The starting design is a 123-residue nanobody modelled against the PRC barrel domain of ribosome maturation factor RimM from Synechococcus sp. Its CDR2 lies across target strands and an adjoining loop, CDR3 reaches a cluster of hydrophobic side chains, and CDR1 sits near the domain's C-terminal end.

Target sequence: DGEFHVRDLQGLSVRLDTESDPIGVVVDLHHGGNDLLEIELKADGRRCLVPFVDAIVPQVELEEGWLLITPPKGL

Starting nanobody: EVQLVESGGGLVQPGGSLRLSCAASGFEGEPVLGIGWVRRAPGKGEELVAYLLTLDGKTWYADSVKGRFTISADISKNTAYLQMNSLRVEDTAVYYCARFGIDLESRELGSYWGQGTLVTVSS

This is the structural model for those sequences.
């Protein structure tokens, strides 16, 4: 029921597009009312917090080692 | 240019209240994922305090502040707020507003941070 544990997510590459190179890596998952992914960005090493919800993270590929982040509709 | 400006900090006694504001400018047309408040206490690392998912208004709070702090936003004014009630000495910190988004043109995630506003809770 927690569909994913933090251990499954740490280290996954983060993509904004299935065809492009990863832009970061998952370093943590913050539990709470909504779960939040903490991502270390490849370009500058800064941290970015992204809501871990289907509308923003529609695809998680544990065997291939990556997840996809896409802007939610309506933005 | 992109800018986040925090205000509303100050000195308050335990049990008191403060309302922090975060005015955003320069973000016209950029997708936003969420707005958060992060605090940094003396000698401690950063702590995410509250996060607002801008799409549907759902919120996240750290256990240390649940029931006492409320994050909100006024989209028409590009301003986020943190209402802090029942303040305690351990809430003393510099509070930073952060905006997290995606730049579709450059295909980058972005995090933007203000300069912070100091909250001191002391007798």
């Amino acid at each position: 029921d927690g569909e994913f544990h933090v251990r499954d997510l740490q280290g996954l590459s983060v993509r904004l597009d299935t065809e492009s190179d990863p832009i970061g890596v998952v370093v943590d998952l913050h539990h709470g009312g909504n779960d939040l992914l903490e991502i270390e960005l490849k370009a500058d090493g800064r941290r970015c917090l992204v809501p871990f919800v289907d509308a923003i993270v529609p695809q998680v590929e544990l065997e291939e080692g990556w997840l996809l982040i896409t802007p939610p509709k309506g933005l | 240019e992109v800018q986040l400006v925090e205000s509303g900090g100050g000195l308050v006694q335990p049990g008191g209240s403060l309302r922090l504001s975060c005015a955003a400018s320069g973000f016209e047309g950029e997708p936003v994922l969420g707005i958060g408040w992060v605090r940094r206490a003396p000698g401690k690392g950063e702590e995410l305090v509250a996060y607002l998912l801008t799409l549907d208004g759902k919120t996240w709070y750290a256990d240390s502040v649940k029931g006492r702090f409320t994050i909100s936003a006024d989209i028409s004014k590009n301003t986020a707020y943190l209402q802090m009630n029942s303040l305690r000495v351990e809430d003393t910190a510099v509070y930073y507003c952060a905006r997290f988004g995606i730049d579709l043109e450059s295909r980058e995630l972005g995090s933007y941070w203000g300069q912070g506003t100091l909250v001191t809770v002391s007798s």

Every structure here is computed, and every verdict on binding comes from assessing those predicted interfaces, with nothing measured. Residues are numbered sequentially along each chain, not by an antibody scheme. Each candidate is made from the incumbent, the best design so far, and compared with it.

What happens to predicted binding in the V32A/R107K candidate? It likely stays put. In CDR1, Val32 only grazes target Leu75, and alanine makes no lasting contact. In CDR3, Arg107 forms a salt bridge with target Asp17, whereas lysine just brushes target Leu16, which suggests that the bridge is dispensable. The starting design remains the incumbent.

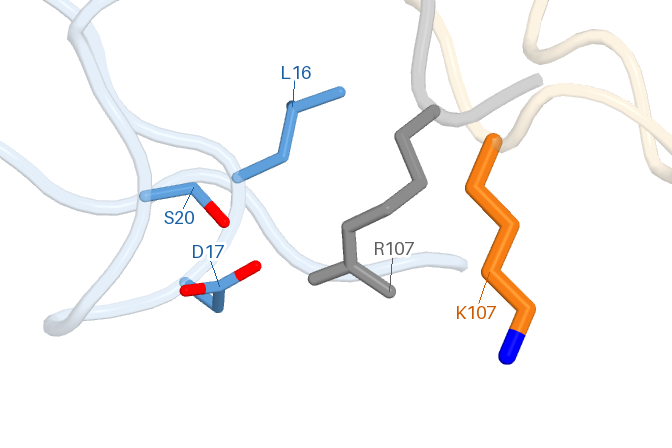
R107K, with the old side chain gray, the new one orange, and target Leu16, Asp17 and Ser20 blue. In every panel, a dashed line is a polar contact in that particular model; the text follows the consensus of the predictions, so the two can differ.

Is Y51V/L109F predicted to bind better than the incumbent, worse, or the same? Worse. Tyr51 in CDR2 rests against target Leu36, Leu49 and Pro51, while Leu109 in CDR3 occupies the hydrophobic cluster. The candidate has no reliable placement on the target, and the blame cannot be divided between its mutations. Neither is kept.

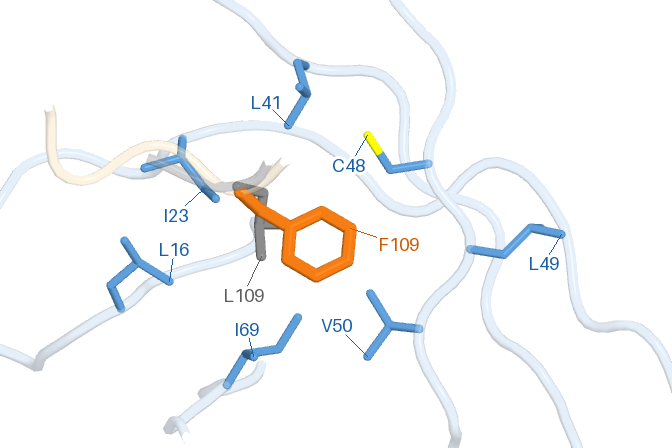
L109F among target residues including Leu16, Ile23, Leu41 and Ile69.

Is the nanobody a worse binder after L109V? Yes, it is predicted to bind worse. Binder Leu109 touches target Leu16, Ile23, Ile39, Leu41, Cys48 and Ile69. Valine is also hydrophobic but is a carbon shorter, so it may not reach across this cluster. Its actual contacts are uncertain, and leucine stays.

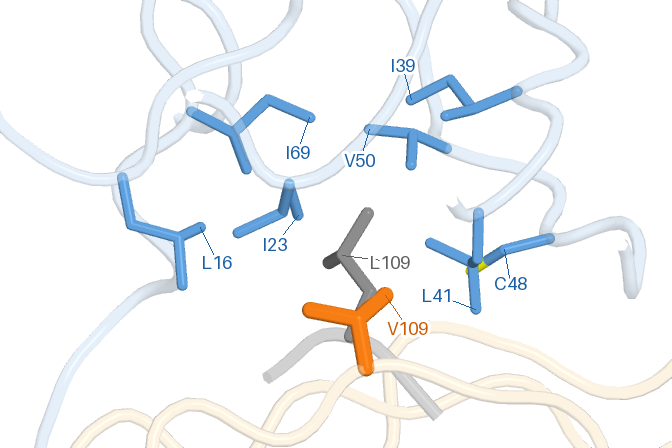
L109V with target residues including Leu16, Ile23, Ile39 and Leu41.

What does Y51I do to predicted binding? It likely goes down. Besides packing with its ring, binder Tyr51 makes a hydrogen bond to the backbone of target Leu49. Isoleucine, like valine, offers neither ring nor hydroxyl, a plausible reason why this candidate finds no convincing pose. Tyrosine is retained.

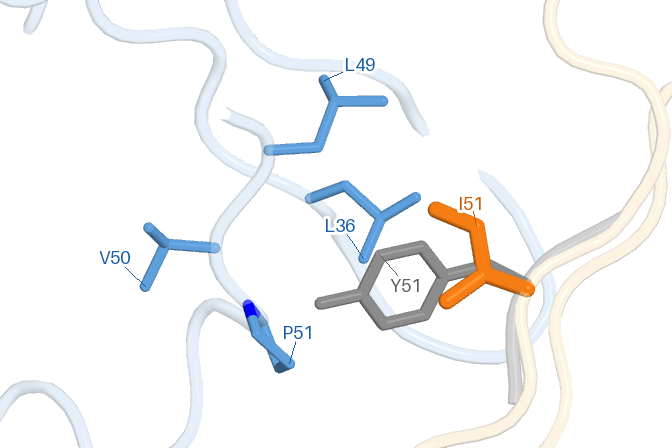
Y51I laid onto the earlier design's pose, beside target Leu36, Leu49, Val50 and Pro51.

Should we expect R107G/E108L to bind better, worse, or the same? Worse. Binder Arg107 loses the side chain that pairs with target Asp17, and binder Glu108, which only skims target Leu16, becomes hydrophobic. The model cannot place the candidate with confidence, leaving each mutation's part unclear. Both are dropped.

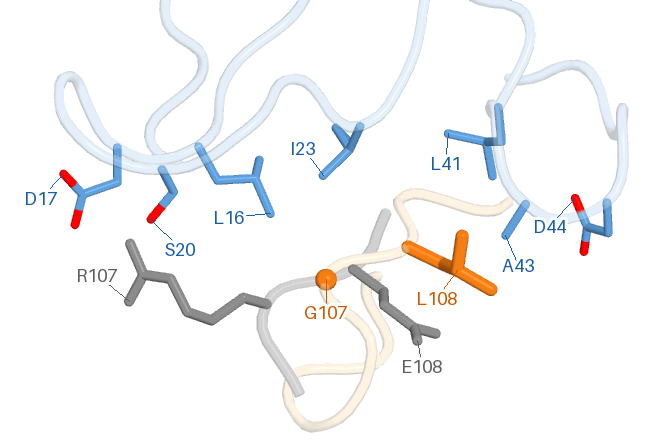
R107G/E108L with target residues including Leu16, Asp17, Ile23 and Leu41.

Does L109I make a worse binder than the incumbent? Yes, by prediction it does, and its position on the target is uncertain. Isoleucine matches leucine in size but branches nearer the backbone. The target cluster around binder Leu109 therefore seems to select for shape as well as hydrophobicity.

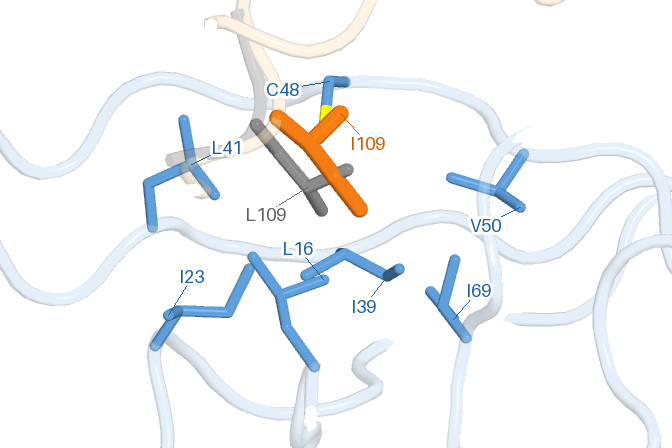
L109I amid target residues including Ile23, Ile39, Cys48 and Ile69.

What happens to modelled binding with F100P? It likely falls. Phe100 in CDR3 lies against target Cys48 and Leu49. Proline removes the aromatic surface and constrains the backbone, and either effect could account for the lack of a dependable pose. The incumbent stands.

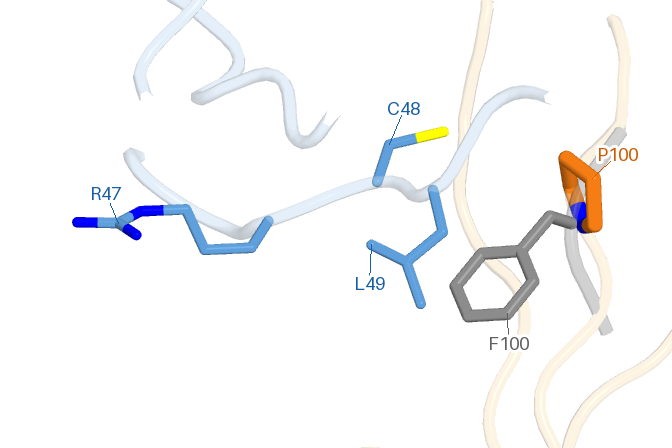
F100P next to target Arg47, Cys48 and Leu49.

Is R107G alone better, worse, or the same for predicted binding? Worse, with no well-defined placement. Since the lysine candidate gives up the bridge to target Asp17 at no apparent cost, that loss is an unlikely explanation. Glycine may instead loosen CDR3 or leave too little side chain near target Leu16.

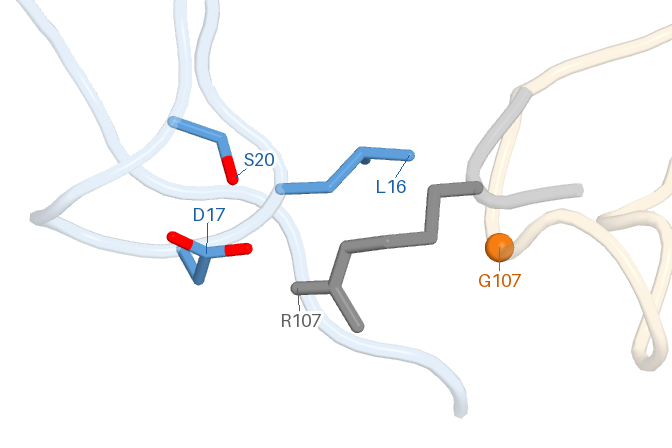
R107G near target Leu16, Asp17 and Ser20.

Is binding expected to be weaker after F100T/L109T? Yes, it is. Small, polar threonines replace both the binder's ring against target Cys48 and Leu49 and its leucine in the hydrophobic cluster. Lost nonpolar packing is a reasonable inference, although no trustworthy pose emerges to show it. Neither mutation carries forward.

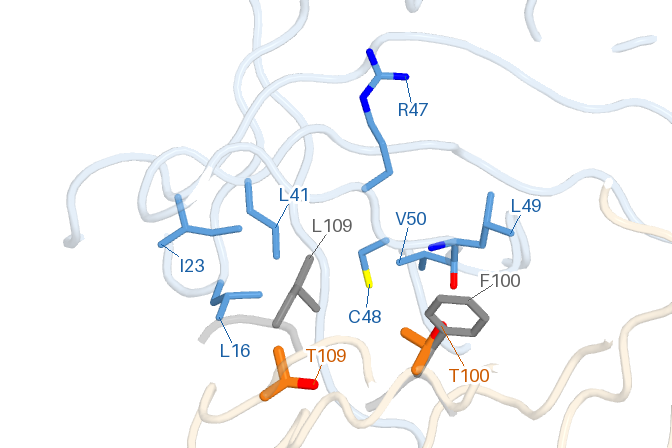
F100T/L109T laid onto the earlier design's pose, with target residues including Leu16, Leu41, Cys48 and Leu49.

How does predicted binding respond to R107F/E108V? It likely drops. Two charged CDR3 residues, one paired with target Asp17 and one grazing target Leu16, become hydrophobic. The resulting complex is too uncertain to reveal which mutation causes the trouble, and both are discarded.

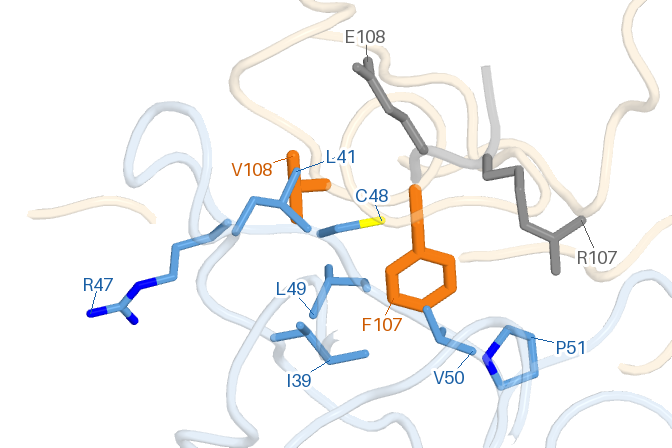
R107F/E108V laid onto the earlier design's pose, with target residues including Ile39, Leu41, Cys48 and Leu49.

Is S111Y modelled as a better binder, a worse one, or the same? Worse. Ser111 in CDR3 makes a hydrogen bond to the backbone of target Arg47. Tyrosine carries its hydroxyl much farther out, on a ring that may not fit here, though the model settles on no clear arrangement. Serine stays.

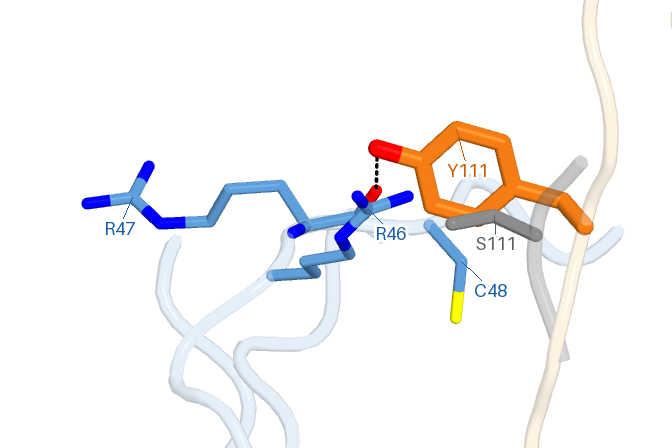
S111Y alongside target Arg46, Arg47 and Cys48.

Does the nanobody bind worse after R107P? Yes, in the prediction, which also leaves its pose in doubt. Proline cannot pair with target Asp17, but its restricted backbone may matter more. With glycine also faring poorly, this binder position appears sensitive to changes in loop conformation. The starting design is still the incumbent.

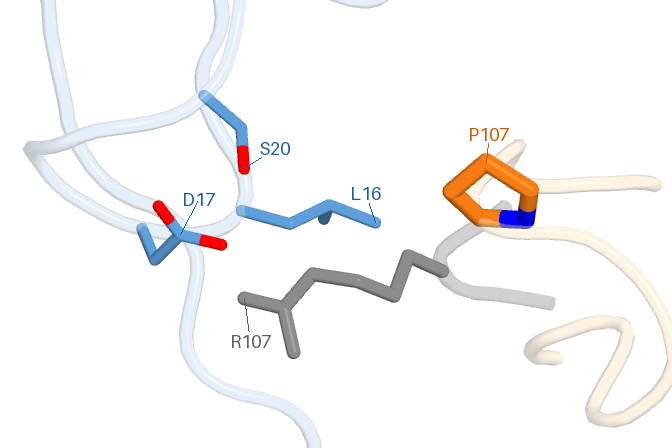
R107P with target Leu16, Asp17 and Ser20.

What happens to predicted binding in the P31Y candidate? It likely goes up, by a large margin. Pro31 in CDR1 touches only target Leu75, whereas tyrosine spans target Ile56, Pro72 and Leu75. Its broad ring probably covers this nonpolar patch more fully. Elsewhere, binder Leu53, Ile102 and Ser111 gain contacts with target Asn34, Thr70 and Cys48, respectively, while the salt bridge to target Asp17 disappears. This candidate becomes the incumbent.

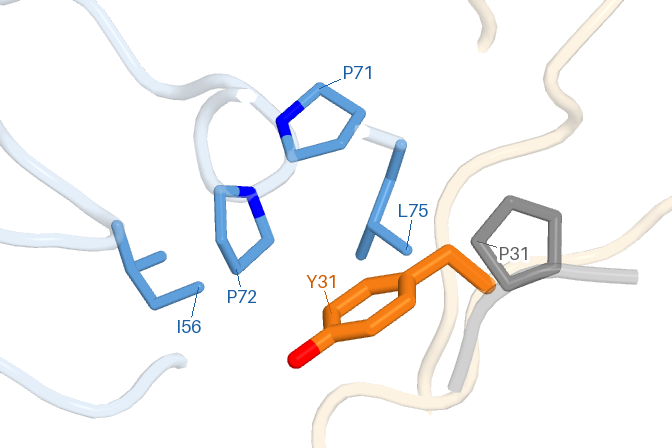
P31Y beside target Ile56, Pro71, Pro72 and Leu75.

Is F100Y/G101V expected to bind better than this incumbent, worse, or the same? Better. Binder Tyr100 meets target Cys48 and Leu49 just as phenylalanine does, Val101 makes no steadier contact than glycine, and Ser111 stops packing against target Cys48. These contacts do not explain the gain. Valine might stiffen CDR3, but neither mutation is tested alone, and both carry forward.

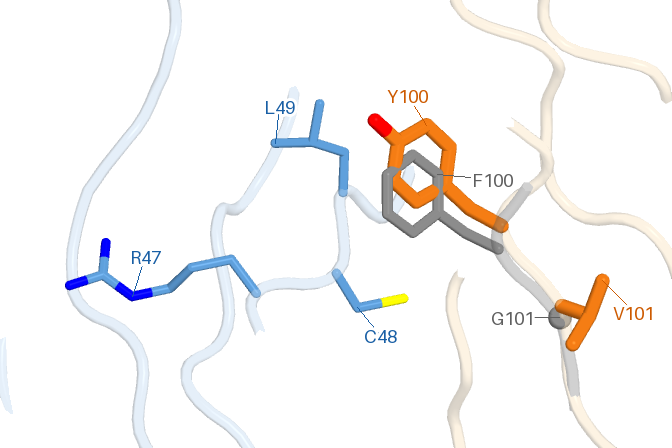
F100Y/G101V near target Arg47, Cys48 and Leu49.

Is the nanobody a worse binder after Y31L/Y100M? Yes, it is predicted to be far worse. In the incumbent, Tyr31 lies against target Pro72 and Leu75, and Tyr100 against target Cys48 and Leu49. The replacements are hydrophobic, yet yield no credible pose, suggesting that a flat ring matters at one or both sites. Both tyrosines stay.

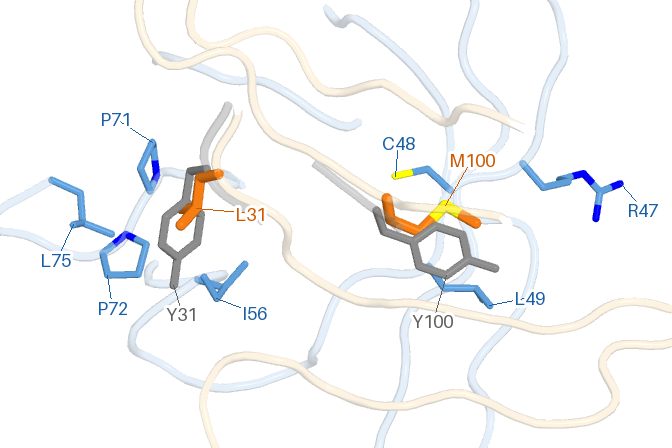
Y31L/Y100M with target residues including Cys48, Leu49, Pro72 and Leu75.

What does K58G do to computed binding? It likely rises. Lys58 in CDR2 packs against target Asn34, which glycine hardly touches. However, binder Thr59 now makes two hydrogen bonds with that asparagine, one of them backbone to backbone, and the backbone of framework Tyr61 bonds to that of target Gly32. Glycine's small size or flexibility may let the two main chains pair up. Although binder Ser111 loses its hydrogen bond to target Arg47, this candidate takes over as incumbent.

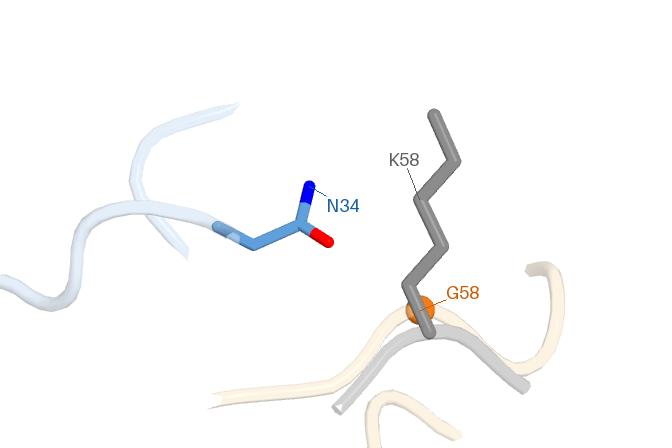
K58G next to target Asn34.

Is S106R better, worse, or the same in predicted binding? About the same. Neither serine nor arginine at this CDR3 position keeps in contact with the target, so the added charge probably faces solvent. Binder Arg107 loses its packing against target Leu16 without evident cost. The mutation is not adopted.

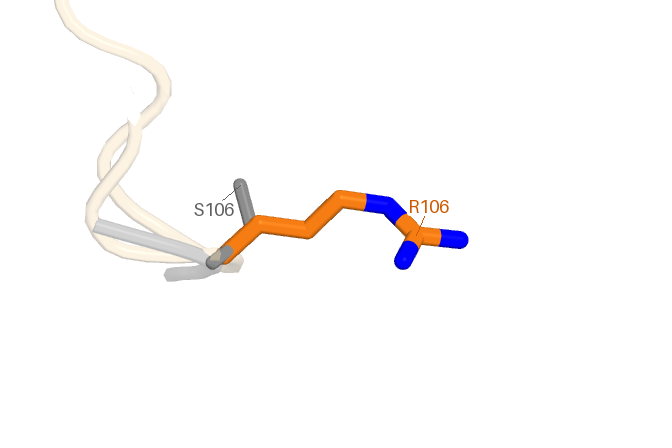
S106R, with no target residue close enough to be drawn.

Does Y31P/G110S leave a worse binder than the incumbent? Yes, its modelled binding is far worse. Binder Tyr31 here contacts target Pro71 and Pro72, while proline contacts Pro71 and Leu75. Binder position 110 merely brushes target Cys48 either way. The nanobody loses one Thr59 hydrogen bond to target Asn34 and the Tyr61 bond to target Gly32. Its Arg107 trades packing against target Leu16 for a salt bridge with Asp17 and a hydrogen bond to Ser20. Given the P31Y result, losing the ring is the likely main cause, though G110S may contribute. Neither is kept.

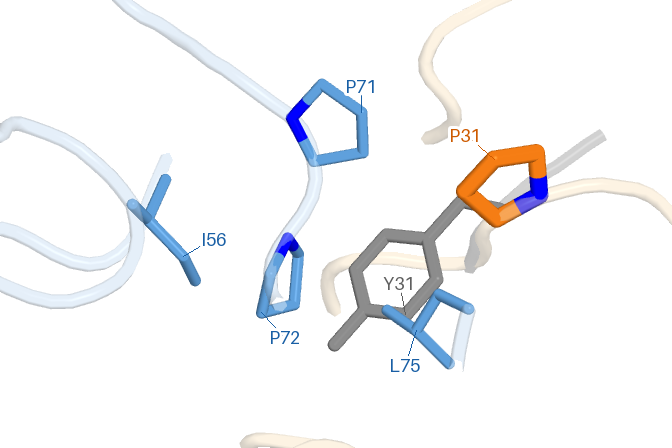
Y31P with target Ile56, Pro71, Pro72 and Leu75.

What happens to predicted binding with R107I? It likely holds steady. Binder Arg107 packs against target Leu16 and makes a hydrogen bond to its backbone, and isoleucine keeps only the packing. Nonpolar contact seems sufficient in this setting, without a positive charge. The incumbent is unchanged.

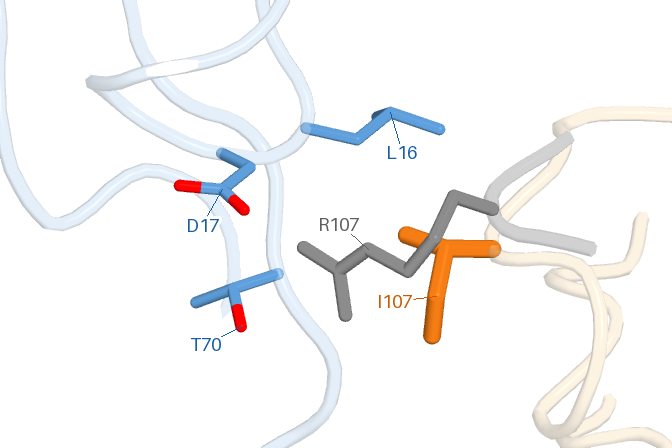
R107I near target Leu16, Asp17 and Thr70.

The best design overall carries P31Y/K58G/F100Y/G101V. It has a confidently modelled interface and is predicted to bind far better than the start.

Final nanobody: EVQLVESGGGLVQPGGSLRLSCAASGFEGEYVLGIGWVRRAPGKGEELVAYLLTLDGGTWYADSVKGRFTISADISKNTAYLQMNSLRVEDTAVYYCARYVIDLESRELGSYWGQGTLVTVSS

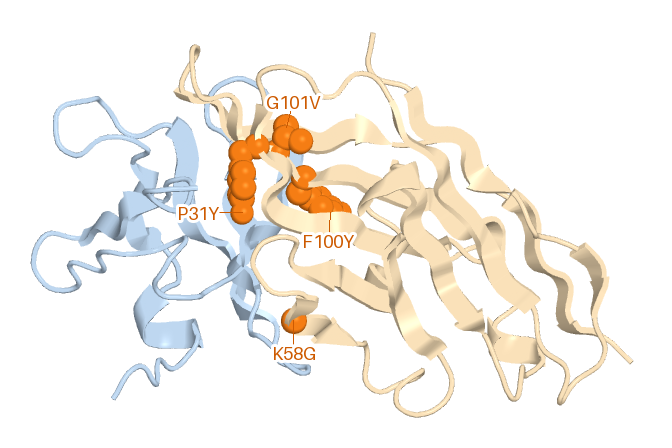
The whole final complex, with the target pale blue, the binder pale orange and the side chains that differ from the start as orange spheres.

Against this target, the predictions favor closely fitted nonpolar packing supported by backbone hydrogen bonds. On the binder, they favor tyrosine at 31 against target Pro71 and Pro72, tyrosine at 51 to pack and bond at target Leu49, an aromatic ring at 100 over target Cys48 and Leu49, and leucine at 109 in the hydrophobic cluster. The advantage of Tyr100 over phenylalanine is seen only together with Val101. Binder Gly58 is also favored, apparently because it lets Thr59 and Tyr61 pair with target Asn34 and Gly32. Between those two, binder Trp60 covers target His30, His31, Gly32 and Leu36, though no candidate tests it.

The predictions disfavor replacing the rings at binder positions 31, 51 and 100 with nonaromatic side chains, putting a beta-branched residue at 109, or placing tyrosine at 111. Position 107 accepts arginine, lysine or isoleucine and appears not to need a salt bridge with target Asp17, but glycine and proline are best avoided there.